User: What is the target, and where does the binder sit?

Expert: It is a Dabb family protein from Oscillospiraceae, possibly just one domain. The site spans a helical stretch, the strand after it and nearby loops. All structures and outcomes here are computed, not measured.

User: Here is the target: MIRHIVFWNLKEEAEGKTKEQNAAVIREGLEALVGKVDGLLMAEVRRNFNPGGMDLCLVSEFESKEALNAYQTNPLHVKVKEFVHKVVTDRAVTDCEL

And the starting minibinder, 87 residues long: SGEEEEEEYDEESEEQLQEIEEAIRFYKRLIKELKKEIKAEKKKKGKKSKKEEERQRRRLAYLKEMLEEAQKALRELERKRARALAR

The predicted pose of the binder on its target:
Amino acid sequence: MIRHIVFWNLKEEAEGKTKEQNAAVIREGLEALVGKVDGLLMAEVRRNFNPGGMDLCLVSEFESKEALNAYQTNPLHVKVKEFVHKVVTDRAVTDCEL
Amino acid sequence: SGEEEEEEYDEESEEQLQEIEEAIRFYKRLIKELKKEIKAEKKKKGKKSKKEEERQRRRLAYLKEMLEEAQKALRELERKRARALAR
Repeated sequence: MIRHIVFWNLKEEAEGKTKEQNAAVIREGLEALVGKVDGLLMAEVRRNFNPGGMDLCLVSEFESKEALNAYQTNPLHVKVKEFVHKVVTDRAVTDCEL
Repeated sequence: SGEEEEEEYDEESEEQLQEIEEAIRFYKRLIKELKKEIKAEKKKKGKKSKKEEERQRRRLAYLKEMLEEAQKALRELERKRARALAR
């Protein structure tokens, strides 16, 4: 079982929306993939409330490394990824085995 | 032979191939955009505060990571396309 953790910083404004509105779009898009993307067991996207650190956090879990790899080209995820790229400035990623 | 065989199975294969080709088009477009964005980010030279330099470094790292991931994804999709066409 794989835990996939992603942090992003968001643009202050992008796609005609504020940072908070874009964070909500990302959350809705990624969390909706659970039950639709094979091997994606859990996805939770939350806003950082501390003044330091990065703006947005995804915690997700996958059945296997193979499921995580297949996720990268999954068409439902690719649509979400397209939006994410338009609204983020940078990210950090950690993948660990459970 | 000039006669084509059409089956319902071909419709499912055609739908799968369509999804693969859509993803290929997306990644090709993304790769072009990422290369442009990297070039534009590197052009942001001149006097910068340490904070601005760090933002630029993180932005470039993100863009380069995305480019590498997109290129890998495209290679995998091209393999999937080749297998789908070989059936």

Each step makes swaps in the binder and is compared with the baseline, the best design so far. Is K80R expected to increase affinity for the target?

Expert: No, a decrease is expected. In binder helix 2, lysine and arginine both only graze target T73 and carry the same charge, so the contacts don't explain the loss.

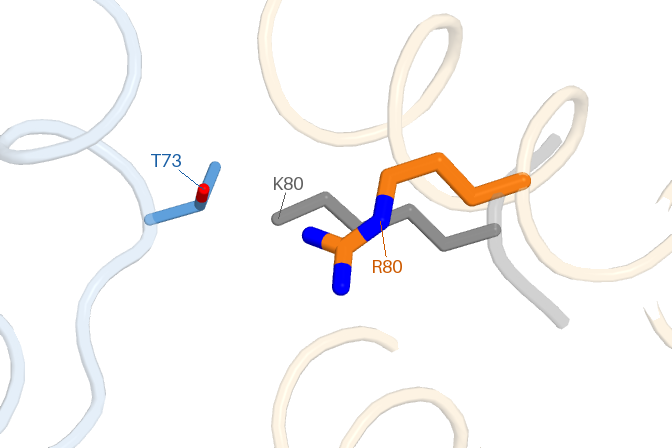
K80R near target T73, with the old side chain gray, the new one orange and target residues blue. Here and below, any dashes link polar atoms that lie close in one sampled model; the text goes by what most predictions agree on, which may be fewer bonds.

User: Is E65D+E69R+E76R something I'd regret ordering?

Expert: Probably; predicted binding gets much worse, and the complex can't be placed reliably. In helix 2, E65 and E69 form salt bridges with target R91, while E76 skims target N69. Shortening one acid and reversing another's charge plausibly spoils the pairing with R91, though the swaps aren't tested separately.

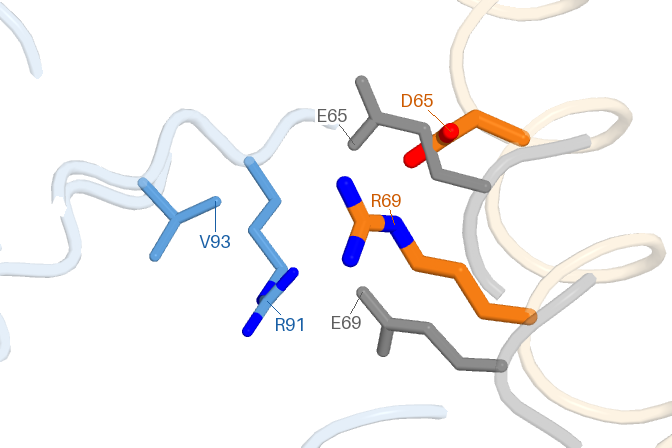
E69R and E65D with target R91 and V93.

User: Tell me if A40K compromises binding.

Expert: Yes, predicted binding is compromised. Neither alanine nor lysine at this helix 1 position keeps a lasting contact with the target, so the interface offers no explanation.

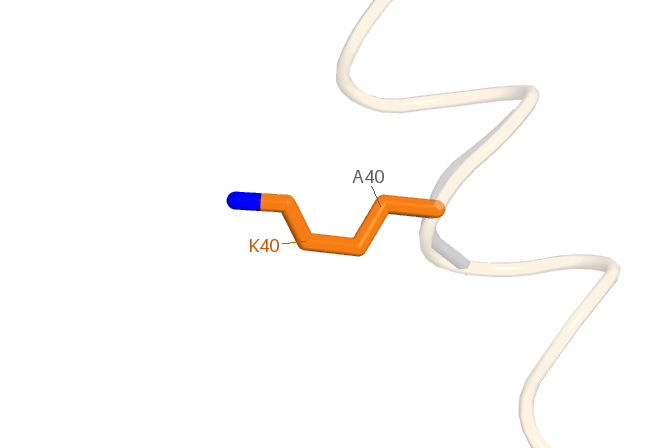
A40K, with no target residue close enough to draw.

User: If E37D were made, would binding suffer?

Expert: Yes, it is predicted to suffer. E37, in helix 1, hydrogen-bonds to target H85, but aspartate hardly reaches it. Binder Y62 also stops packing against H85, while binder L34 starts. The charge is unchanged, so side-chain length seems to matter.

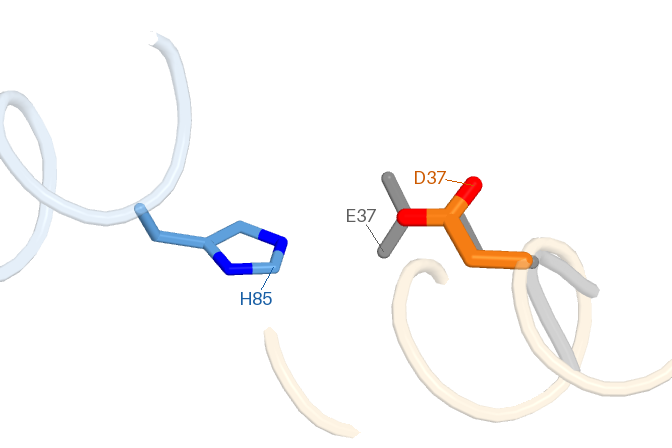
E37D beside target H85.

User: E37I+A73K+L77M: good idea or bad idea for binding?

Expert: Bad idea; predicted binding drops steeply, with no dependable pose. Isoleucine cannot make E37's hydrogen bond to target H85. In helix 2, A73 brushes target T73 and L77 rests against it, so longer side chains might crowd that spot. Any of these swaps could be responsible.

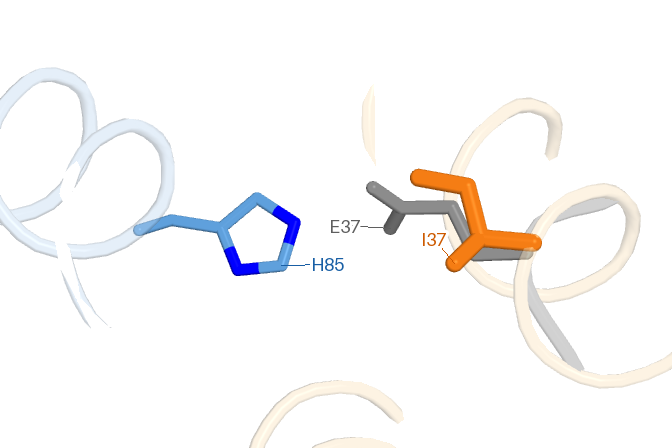
E37I near target H85, with the variant laid onto the earlier design's pose.

User: Is E69Q expected to increase affinity?

Expert: No, a large decrease is expected. Glutamine is about glutamate's size but neutral, and the salt bridge to target R91 fades to a glancing contact. Binder R29 also loses its bridge to target E82. This lone swap suggests that the negative charge at 69 matters.

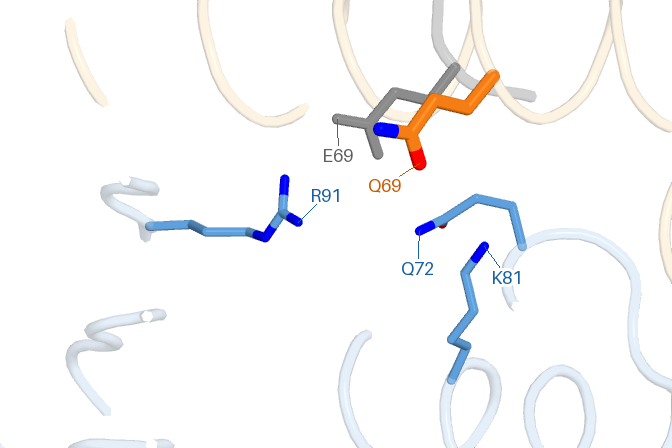
E69Q with target Q72, K81 and R91.

User: Would I regret ordering A73R?

Expert: Probably; modelled binding gets far worse, and the binder has no trustworthy placement. The alanine only just meets target T73. Since the variant with lysine here also fares badly, a long, positive side chain probably doesn't suit this spot.

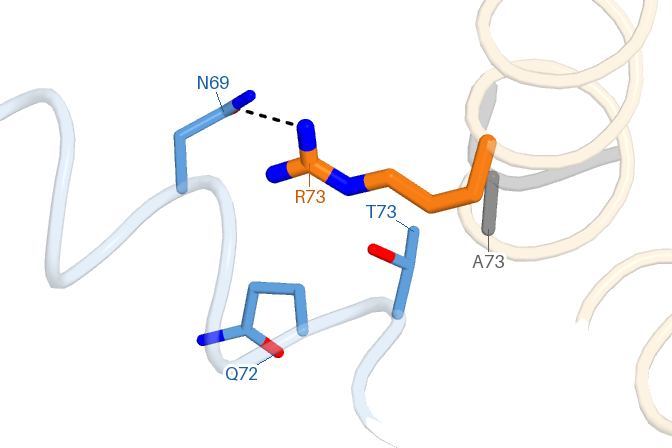
A73R with target N69, Q72 and T73.

User: Tell me if L30Q+Y62G compromises binding.

Expert: Yes, severely in the prediction, and no convincing pose remains. L30, in helix 1, lies against target H85. Y62, in helix 2, hydrogen-bonds to H85 and covers it along with target V88, T89, D90 and R91. Glycine removes that ring and tends to destabilize helices, while glutamine makes 30 polar. Either could hurt.

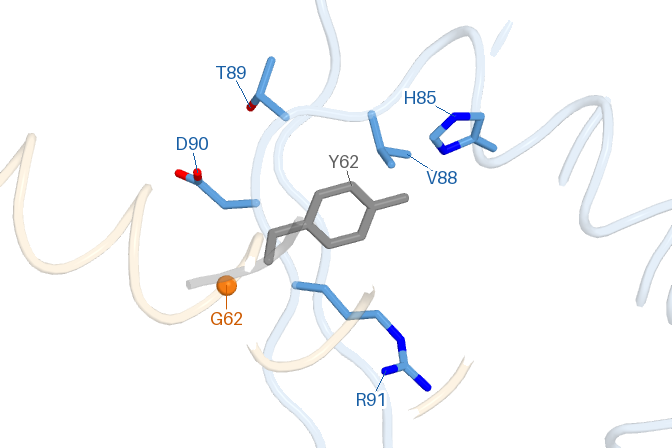
Y62G with target H85, V88, T89, D90 and R91.

User: With F26Y+R59F+Y62W, would binding suffer?

Expert: Yes, it is predicted to suffer greatly, and the pose moves. Y26, in helix 1, keeps phenylalanine's contacts with target V78 and E82 and adds a hydrogen bond to E82. In helix 2, F59 lacks arginine's hydrogen bonds to the backbone of target V88 and T89, and W62 loses tyrosine's bond to target H85. Binder Y27 also gives up its bonds to target Q72 and K81. The new rings apparently can't make up for the lost polar contacts.

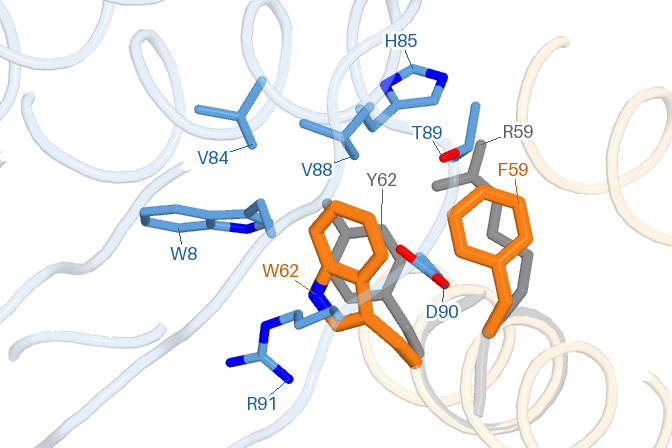
Y62W and R59F with target H85, V88, T89, D90 and R91, the old binder laid onto the new pose.

User: E37Q+R58K+R59Q: good idea or bad idea?

Expert: Bad idea; computed binding falls sharply, and the pose becomes uncertain. E37 bonds to target H85, R58 in helix 2 forms a salt bridge with target D90, and R59 holds the neighboring target backbone. The replacements are all polar, but may lack the charge or geometry these contacts need.

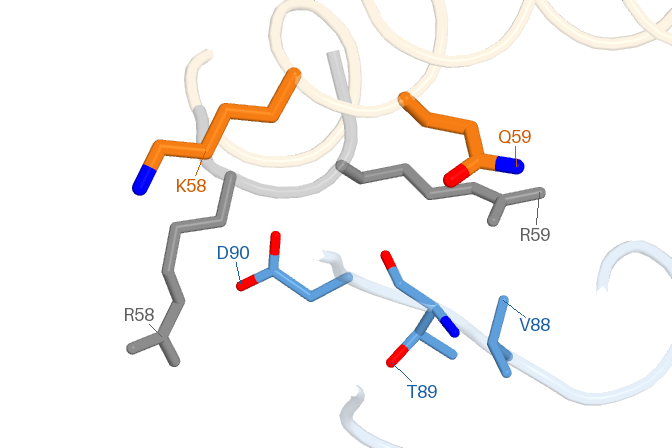
R59Q and R58K with target V88, T89 and D90.

User: Is F26L expected to increase affinity?

Expert: Yes, an increase is expected. Leucine stays against target V78 and trades target E82 for K79. Binder E22 gains contact with target P75 and a salt bridge to K79, and binder L34 meets target H85, although binder Y27 loses its bond to target K81. The smaller side chain may let helix 1 settle differently. This becomes the baseline.

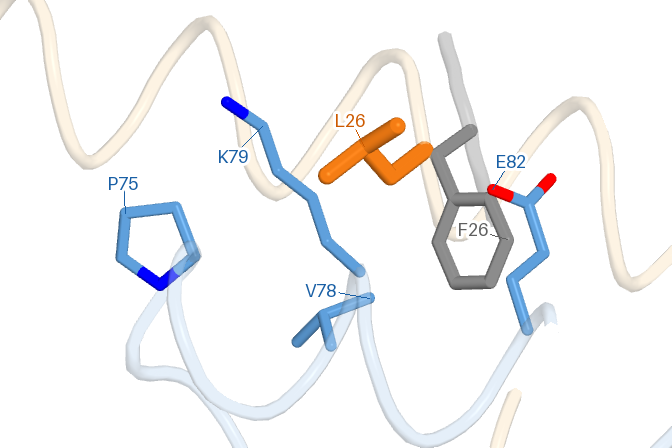
F26L with target P75, V78, K79 and E82.

User: Is A23V+K80M something I'd regret ordering?

Expert: No, it improves predicted binding. In helix 1, valine keeps alanine's contact with target P75 and also reaches V78, a good nonpolar match. Methionine gives up the hydrogen bond K80 makes to target T73 in this baseline, and binder E22, L26 and L34 lose some packing. Valine is a plausible source of the gain, but isn't tested alone. Both swaps carry forward.

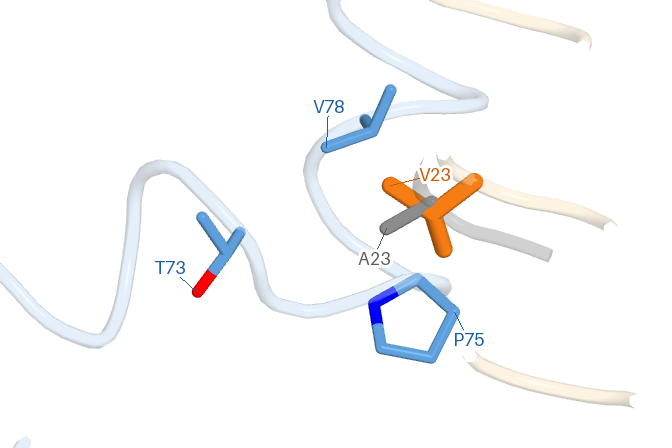
A23V with target T73, P75 and V78.

User: Tell me if E37M+R59P compromises binding.

Expert: Yes, the predicted loss is large. Methionine leans on target K86 instead of bonding to H85. Proline still touches target T89 but lacks arginine's bonds to the target backbone, and may distort helix 2. Binder M66 and E69 also lose their baseline contacts with target K81.

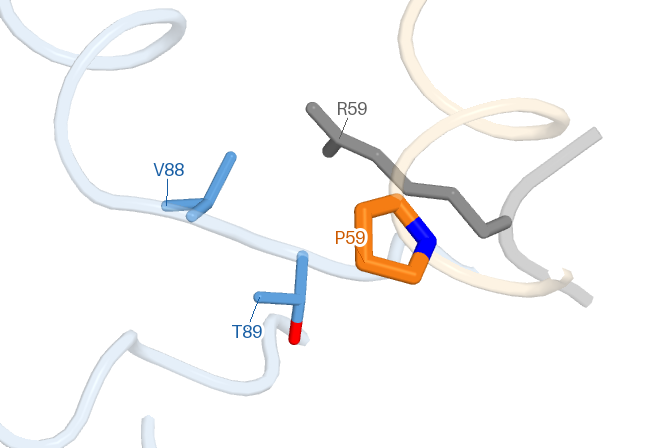
R59P with target V88 and T89.

User: If L26S+R59A+A73I were made, would binding suffer?

Expert: Yes, badly, according to the prediction. Serine scarcely meets target V78, which leucine covers, and alanine keeps none of R59's contacts. Isoleucine gains packing against target Q72, evidently too little to compensate. Removing R59 takes a positive charge away from target K11, yet no net benefit appears.

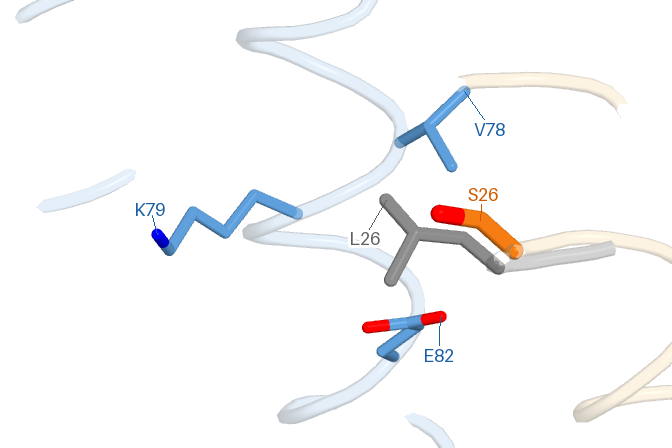
L26S with target V78, K79 and E82.

User: L30Y: good idea or bad idea?

Expert: Bad idea on this baseline; predicted binding drops a long way. Tyrosine lies against target H85 as leucine does, with no added hydrogen bond. Binder Y27 regains its bond to target K81, but binder M66 and E69 lose hold of that lysine. The larger ring may disturb the neighboring fit.

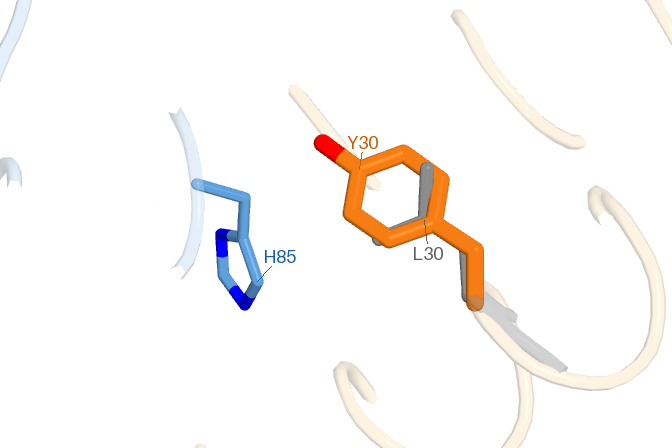
L30Y beside target H85.

User: Is L26M+R59Y+Y62S expected to increase affinity?

Expert: No, a large decrease is expected. M26 touches target V78, K79 and E82. Y59 hydrogen-bonds to target K11 in place of the V88 and T89 backbone. S62 bonds to target D90 and the R91 backbone but leaves H85 and V88, and binder E37 loses its H85 bond too. The new hydrogen bonds seem a poor exchange for that coverage.

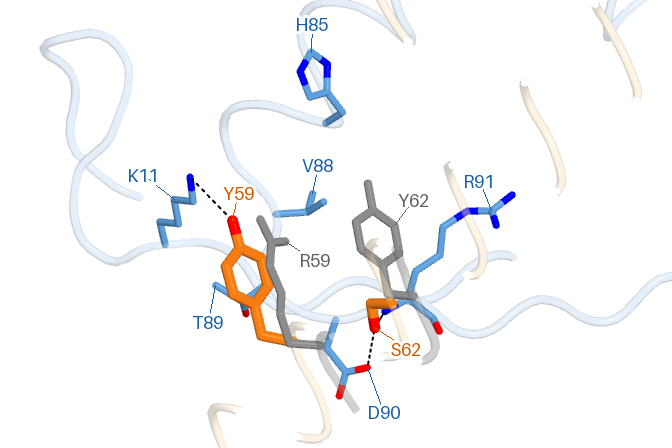
Y62S and R59Y with target K11, H85, V88, T89, D90 and R91.

User: Would I regret ordering L26F+L30Y+M66E?

Expert: No, predicted binding improves. The restored F26 spans target V78 and E82, and Y30 now hydrogen-bonds to target H85 while resting against it. In helix 2, M66 only packs against target K81, whereas glutamate forms salt bridges with K81 and R91. Binder V23 loses contact with V78, and binder E69 with K81. Since L30Y alone is unfavorable, its surroundings seem to matter, but no single swap can take the credit. The trio enters the baseline.

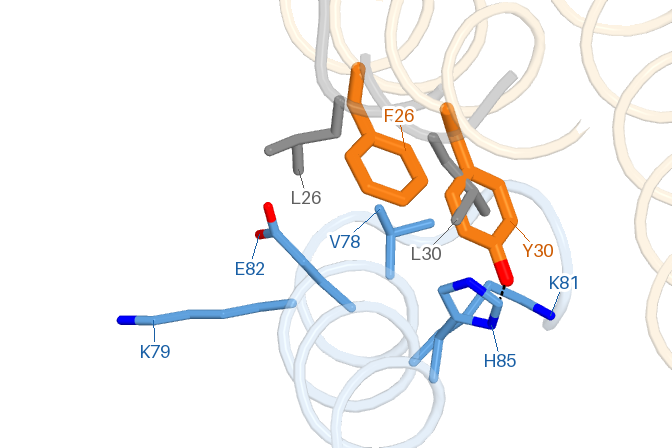
L26F and L30Y with target V78, K79, K81, E82 and H85.

User: Tell me if R59T+L63Y compromises binding.

Expert: Yes, predicted binding weakens. Threonine keeps a hydrogen bond to the backbone of target T89, but loses arginine's bond to V88 and its packing against T89. In helix 2, Y63 presses against target H85, which leucine only skims, apparently without making up the difference. The baseline stays.

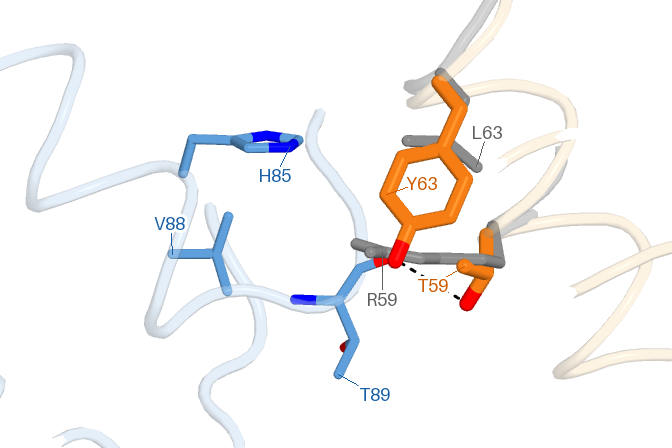
R59T and L63Y with target H85, V88 and T89.

User: Which design comes out best overall?

Expert: The one carrying A23V+L30Y+M66E+K80M, with position 26 back to phenylalanine. It is predicted to bind far better than the start, with a confidently modelled interface.

Its sequence is: SGEEEEEEYDEESEEQLQEIEEVIRFYKRYIKELKKEIKAEKKKKGKKSKKEEERQRRRLAYLKEELEEAQKALRELERMRARALAR

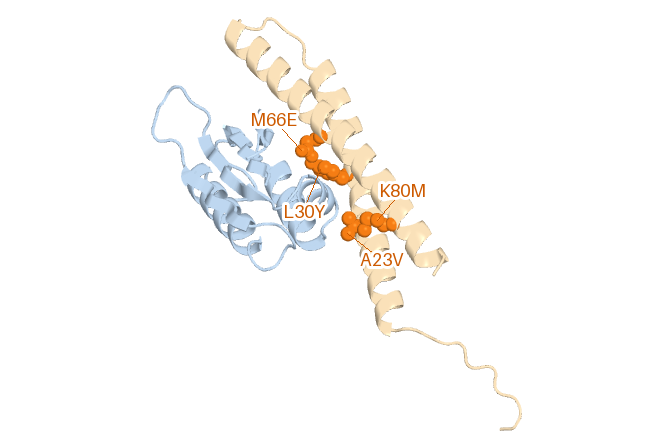
The whole final complex, with the target pale blue, the binder pale orange and side chains that differ from the start as orange spheres.

User: So what does this target want from a binder?

Expert: Along binder helix 1, the predictions favor nonpolar side chains over target P75 and V78: valine at 23, and phenylalanine or leucine at 26, depending on the neighbors. Binder Y27 adds packing there and a bond to the backbone of target Q72. Target H85 is best served by side chains that both touch it and hydrogen-bond to it: binder E37, Y62 and Y30, the last favored only alongside F26 and E66.

Along helix 2, they favor glutamates at 65, 66 and 69 facing target R91, with E66 also reaching K81. Binder R58 pairs with target D90, R59 holds the backbone of target V88 and T89, and L77 rests against target T73.

They disfavor shortening binder E37, neutralizing E69, arginine at 73 or 80, and lysine at 40. Every variant replacing binder R59 or Y62 also does worse, though always with other swaps present, so both are best kept.